# Minibinder mutations against an archaeal polymerase nucleotidyl transferase domain-containing protein

Target, a polymerase nucleotidyl transferase domain-containing protein from Archaea: MRENEALSYEDVRDVMERLRDKLRGKVREAYIIGSVAGGYAIRGESDLDLLIVPEGSSKGLFNLMREEVYLLLDRGLSLDLIVADNETYSHLIKEARKRGIRLI

Starting minibinder: MKTITVNGKTYPRAMRVLLGPGIIVDVAPNPDAKSDDPDALDRLHELVKLLVAGQITEDELRDRLAGVFVVKVSPQ

Backbone model:
Amino acid sequence: MRENEALSYEDVRDVMERLRDKLRGKVREAYIIGSVAGGYAIRGESDLDLLIVPEGSSKGLFNLMREEVYLLLDRGLSLDLIVADNETYSHLIKEARKRGIRLI
Amino acid sequence: MKTITVNGKTYPRAMRVLLGPGIIVDVAPNPDAKSDDPDALDRLHELVKLLVAGQITEDELRDRLAGVFVVKVSPQ
């Protein structure tokens, strides 16, 4: 067990709160999902998984998040982005609502 | 830290994007980029849509973004 290597939402809360403020009014829903949301993420091995349900178009969404992507990269974290813009993602949306950390 | 390897060189992966079924796009900063381009991620988004639609190739997408990003496209 490598307790000092745990990655939690608290380790990225400052960045995620910035992102939430930027996404407000621009997307329908947004969640942290995956290992961080589930409490089993490991520094250096786990990504930060973000699921976004767009409000219509996702145009401009990636540029809106550019700064936060680089802040996470400085901490050694890749952002795994899922843009749930069709019904292929309906199961992930249901899981996010149940087990995700809601941002929007 | 996650990475991608393109043409034998390894880069820190900043982002992985899943857009529609079947395509994963991994993105790293290009260390040789001359300037920041604030619209580059929107261009990436539009080019990936063209790739999924079969209107451009992976090489064309990569070439159009090479001045800003290192990009790797993989099947999902």

All structures here are computed, and every binding outcome is a prediction drawn from a modeled interface rather than a measurement.

## The loops and the third strand

With K2->L/R13->A, the binder's predicted hold on the target loosens, so the starting design remains the running best. Both positions are in binder loops. K2 forms a salt bridge with target D47 and a hydrogen bond to the target's E45 backbone, while R13 pairs with target D47 and D80. Both replacements only graze the target. Stripping positive charge from beside an acidic patch is the likely cost, though the mutant doesn't separate the two losses.

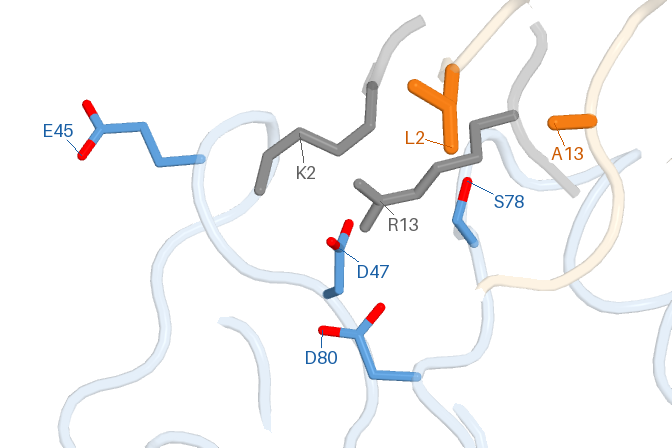
K2->L/R13->A near target E45, D47, S78 and D80, with old side chains in gray, new ones in orange and target residues in blue. In every panel, a dashed line is a polar contact in that particular model; only those that persist from model to model count as bonds in the text.

The M15->L variant is predicted to be a stronger binder than the running best, and takes its place. In the binder's third strand, methionine rests against target V69, whereas leucine reaches target F62, L79 and L81. Its compact, forked side chain probably fits this hydrophobic cluster better.

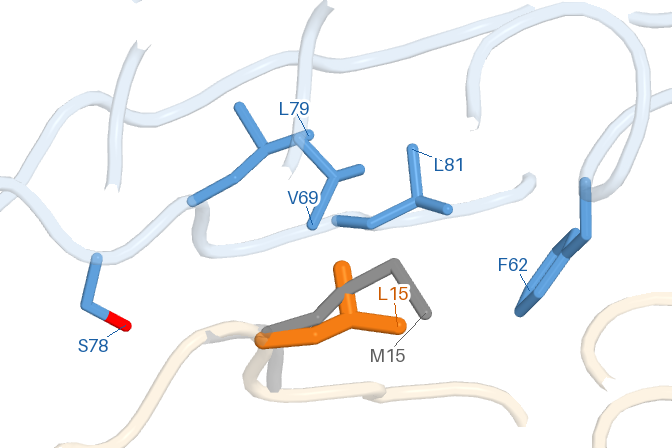
M15->L with target F62, V69, L79 and L81.

## The first helix and the strand near target F62

Carrying H45->R, the binder is expected to attach far less firmly, and the mutation is dropped. Histidine, in the binder's first helix, lies against target S58 and F62. Arginine gives up both for a salt bridge with target D85, and binder V17 also loses touch with F62. An exposed ion pair seems a poor trade for that packing.

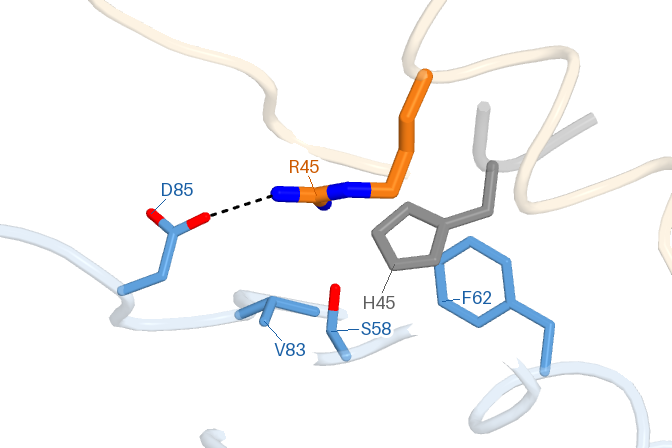
H45->R with target S58, F62, V83 and D85.

With V17->L, the modeled grip weakens, so valine stays. This third-strand residue touches target F62, and leucine keeps that contact while adding target L81. The contacts don't explain the decline, though valine's general preference for strands could matter.

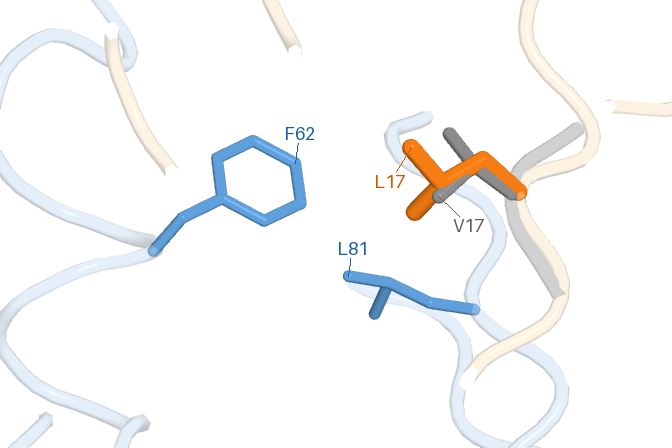
V17->L beside target F62 and L81.

The K2->I/L41->D mutant is predicted to bind much more weakly than the running best and is set aside. Isoleucine at binder position 2 retains only a contact with target S78, losing the hydrogen bond to target E45. In the first helix, L41 sits against target F62, N63 and R66. Aspartate keeps those neighbors and gains a salt bridge with R66, but loses the backbone hydrogen bond to N63. Placing a charge beside an aromatic ring may be costly, although either mutation could be responsible.

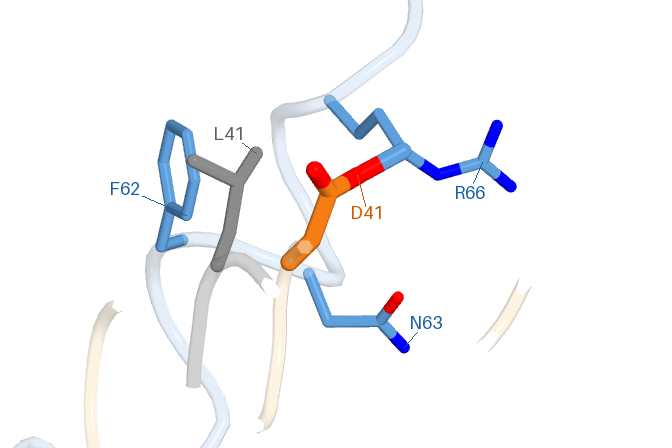
L41->D with target F62, N63 and R66.

Carrying L41->M, the binder should attach more firmly according to the prediction, making this the running best. Methionine preserves leucine's contacts with target F62, N63 and R66, including the backbone hydrogen bond. Elsewhere, new backbone hydrogen bonds join binder R13 to target S78 and binder L18 to target V83. The flexible side chain may let the binder settle so that its strand pairs further along the target's.

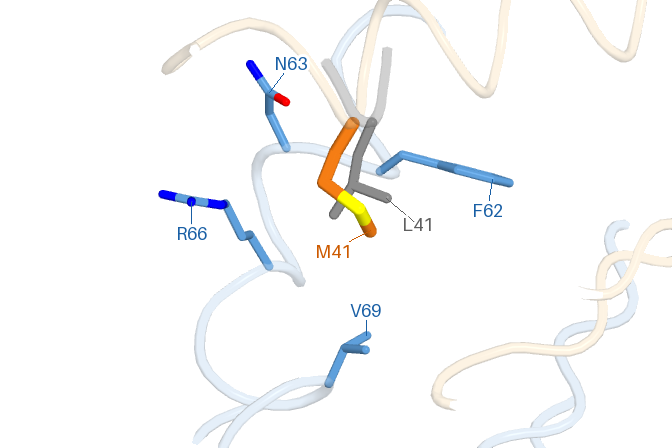
L41->M with target F62, N63, R66 and V69.

With H45->R, now on the background containing M41, the predicted hold loosens sharply, and histidine is retained. Arginine again leaves target S58 and F62 for D85. The backbone bond between binder L18 and target V83 disappears too, suggesting that this arrangement disturbs the end of the strand pairing.

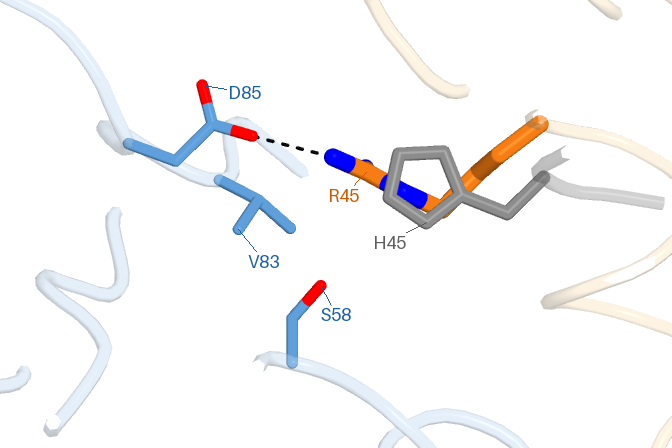
H45->R with target S58, V83 and D85, the old binder overlaid on the new pose.

## Along the paired strands and their flanks

The L15->I variant is a far weaker binder than the running best in the prediction, so leucine stays. Both isomers touch target L79 and L81, but with isoleucine, binder L18 and L19 lose their contacts with target V83, and binder L44 loses target F62. Branching right next to the backbone may shift how the strand sits, in which case shape matters here as well as hydrophobicity.

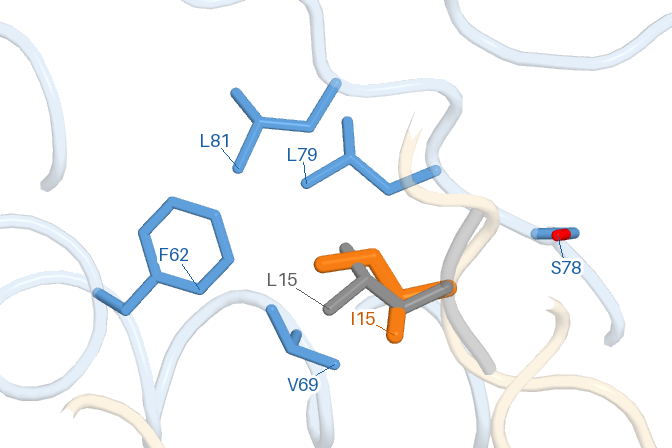
L15->I among target F62, V69, L79 and L81.

Carrying L18->R/H45->R, the binder is predicted to attach more firmly, and both mutations enter the running best. In the third strand, R18 keeps leucine's backbone bonds to target L81 and V83 and its contact with target I82. It also adds a salt bridge with target D80, which binder R13 relinquishes.

This time R45 lies along target S58, K59 and F62, while binder K49 pairs with target D85. Since H45->R alone fares badly, it is tempting to credit R18. But L18->R is never tested alone, and R45 makes different contacts here, so the predicted gain belongs to the pair.

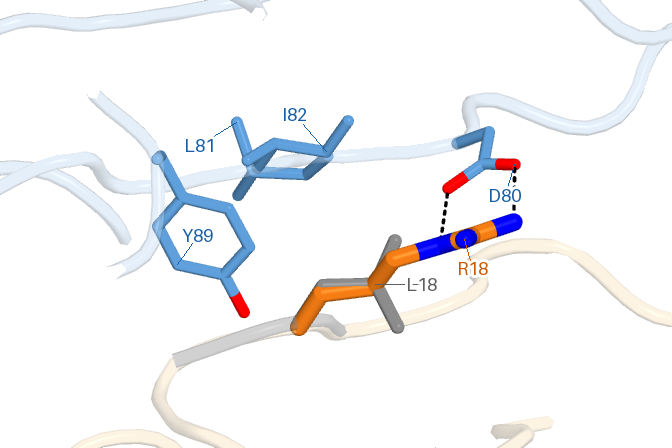
L18->R with target D80, L81, I82 and Y89.

With K2->N/R45->F, the computed hold becomes much looser, and neither mutation is kept. Asparagine at binder position 2 hydrogen-bonds to target D47 but lacks lysine's salt bridge and its reach to the target's E45 backbone. Phenylalanine at 45 still touches target S58 and F62 but misses K59, and the bridge from binder K49 to target D85 is lost. Removing two positive charges facing an acidic target could explain it, but their shares are unknown.

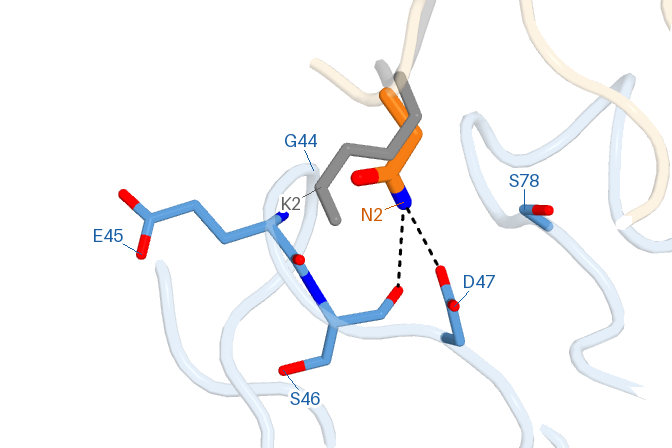
K2->N near target E45, D47 and S78.

The L19->N/R45->M mutant is predicted to be much weaker than the running best and is discarded. L19, in the loop after the binder's third strand, nestles against target F62 and V83, whereas asparagine only brushes this area. Methionine at 45 keeps F62 but loses target S58 and K59. Binder R18 also loses its backbone bond to target V83. Both mutations thin the packing around F62, which plausibly loosens the strand's end.

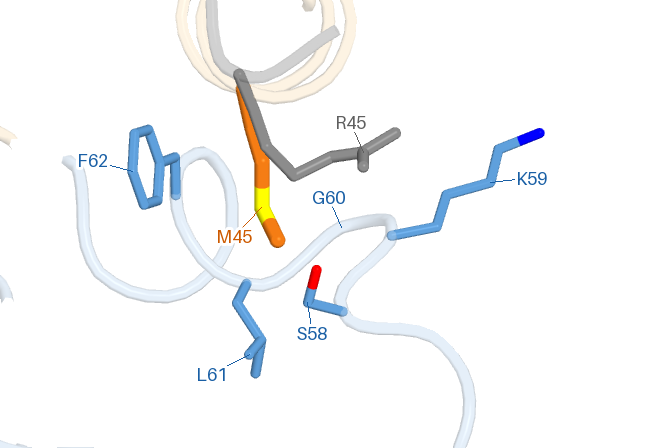
R45->M with target S58, K59, G60 and F62.

Carrying L15->F, the binder is expected to attach far less firmly, so leucine again stays. The ring keeps target L79 and reaches V69 but loses L81, and binder K49 parts from target D85. It is probably too bulky to sit where leucine does. Contact with L81 can't be the whole story, since isoleucine keeps it and also fares badly.

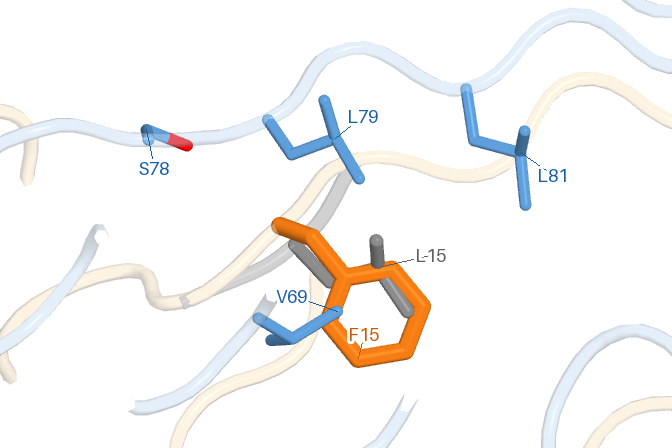
L15->F with target V69, L79 and L81.

With R16->L, the predicted hold loosens, and arginine is kept. Either residue in this third-strand position makes backbone bonds to target L79 and L81 and rests against target D80. Arginine shows no salt bridge here, but its charge may still suit the acidic surroundings. The mutant also loses the links from binder R13 to the target's S78 and from binder K49 to target D85 that involve, respectively, a backbone hydrogen bond and an ion pair.

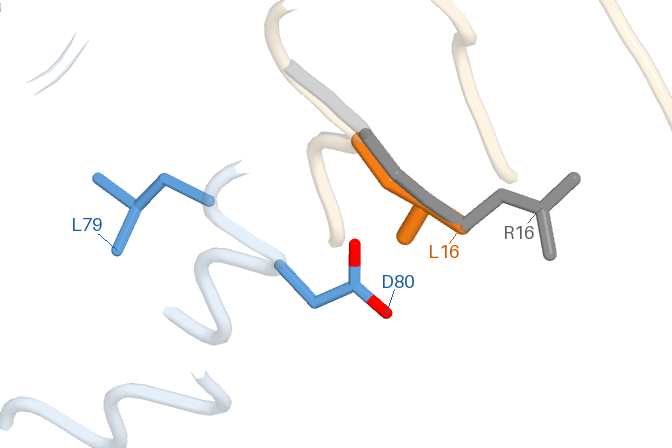
R16->L beside target L79 and D80.

## The loops and helix at the rim

The P21->V variant is modeled as a far weaker binder than the running best and is not carried forward. Proline, in the loop beyond the binder's third strand, leans on target T88, while valine finds no consistent partner. Binder L19 also loses target V83, and binder M41 loses target R66. Proline's rigid ring may hold the loop in a shape that supports these other contacts.

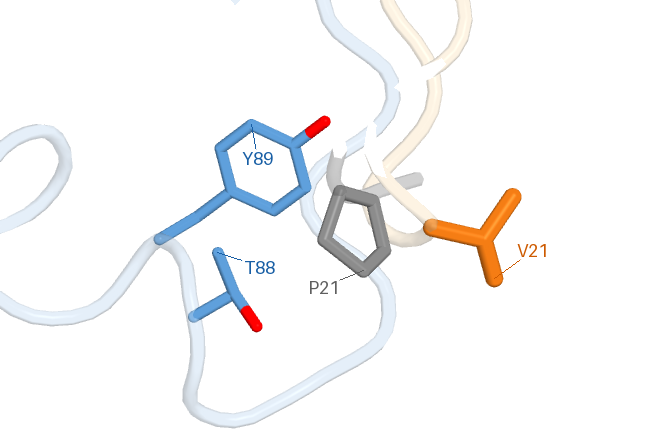
P21->V near target T88 and Y89.

Carrying P38->H, the binder is predicted to attach about as firmly as before, so the running best stands. In the loop before the binder's first helix, proline only skims target N63. Histidine makes a hydrogen bond to it through the backbone, which suggests that the side chain itself matters little.

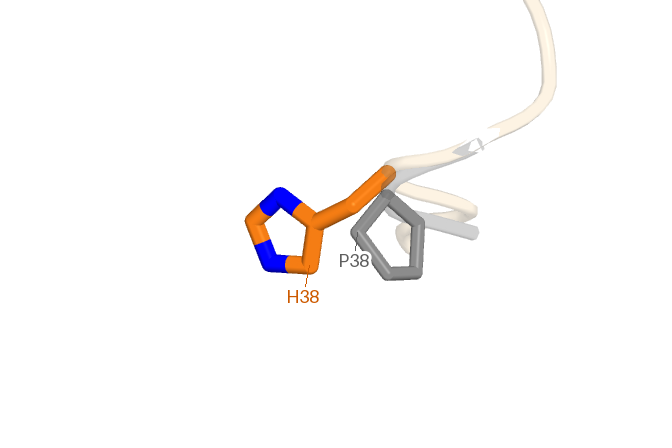
P38->H, with no target residue close enough to be drawn.

With R13->L/L15->D, the predicted hold loosens drastically, and both mutations are rejected. The mutant has no reliable modeled position on the target, so its contacts can't be read. Beforehand, binder R13 engages target D47 and S78, and binder L15 sits against target L79 and L81. Losing a salt bridge and putting a carboxylate in a hydrophobic cluster are both plausible causes.

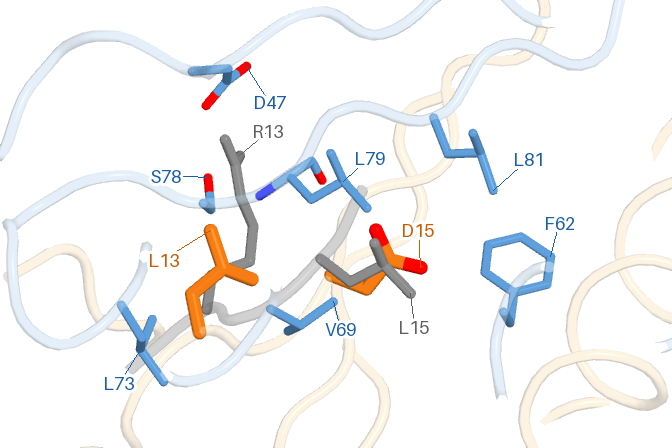
R13->L/L15->D with target D47, S78, L79 and L81.

The D42->L variant is predicted to bind far more weakly than the running best, so aspartate stays. From the binder's first helix, D42 hydrogen-bonds to the backbone of target G60 and, through its own backbone, to target N63. Leucine makes no lasting contact, and binder R18 and L19 also let go of target V83. The target's backbone here seems to need a polar partner that helps seat the helix.

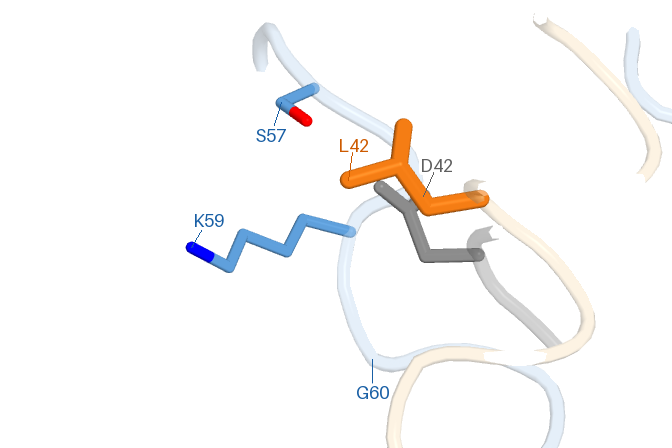
D42->L near target S57, K59 and G60, the old binder overlaid on the new pose.

## The whole interface

The best design overall carries M15->L/L18->R/L41->M/H45->R. It is predicted to bind far better than the start, with a confidently modeled interface.

Final sequence: MKTITVNGKTYPRALRVRLGPGIIVDVAPNPDAKSDDPDAMDRLRELVKLLVAGQITEDELRDRLAGVFVVKVSPQ

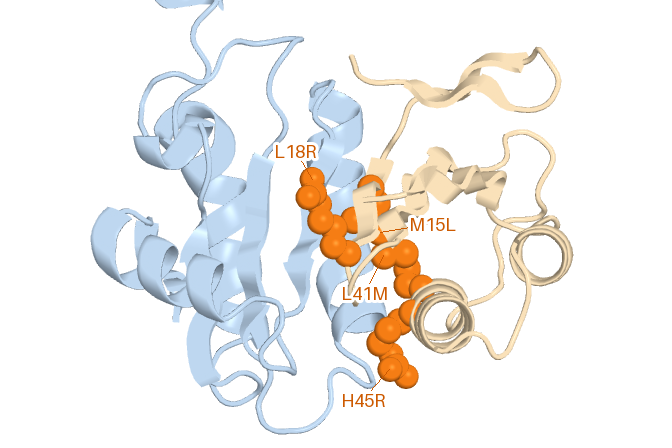
The final complex, with the target in pale blue, the binder in pale orange and side chains that differ from the start as orange spheres.

The predictions favor a binder strand, residues 14 to 18, that pairs backbone to backbone with target L79, L81 and V83. Hydrophobic side chains back it up: leucine specifically at binder position 15, valine at 17, leucine at 19 and methionine at 41, with the last three gathered around target F62.

They also favor positive charge at binder positions 2, 13, 16 and 18, facing target D47 and D80, though only 16 is tested alone. Arginine at 45 is favored only alongside R18, where it lies against target S58, K59 and F62 and binder K49 pairs with target D85. At the rim, binder P21 and D42 are worth keeping, while position 38 tolerates histidine.

The predictions argue against isoleucine or phenylalanine at binder position 15, leucine in place of D42 and, less conclusively, aspartate or asparagine at the hydrophobic positions. Above all, they disfavor changes that gain a new contact at the expense of the strand pairing or the packing around target F62.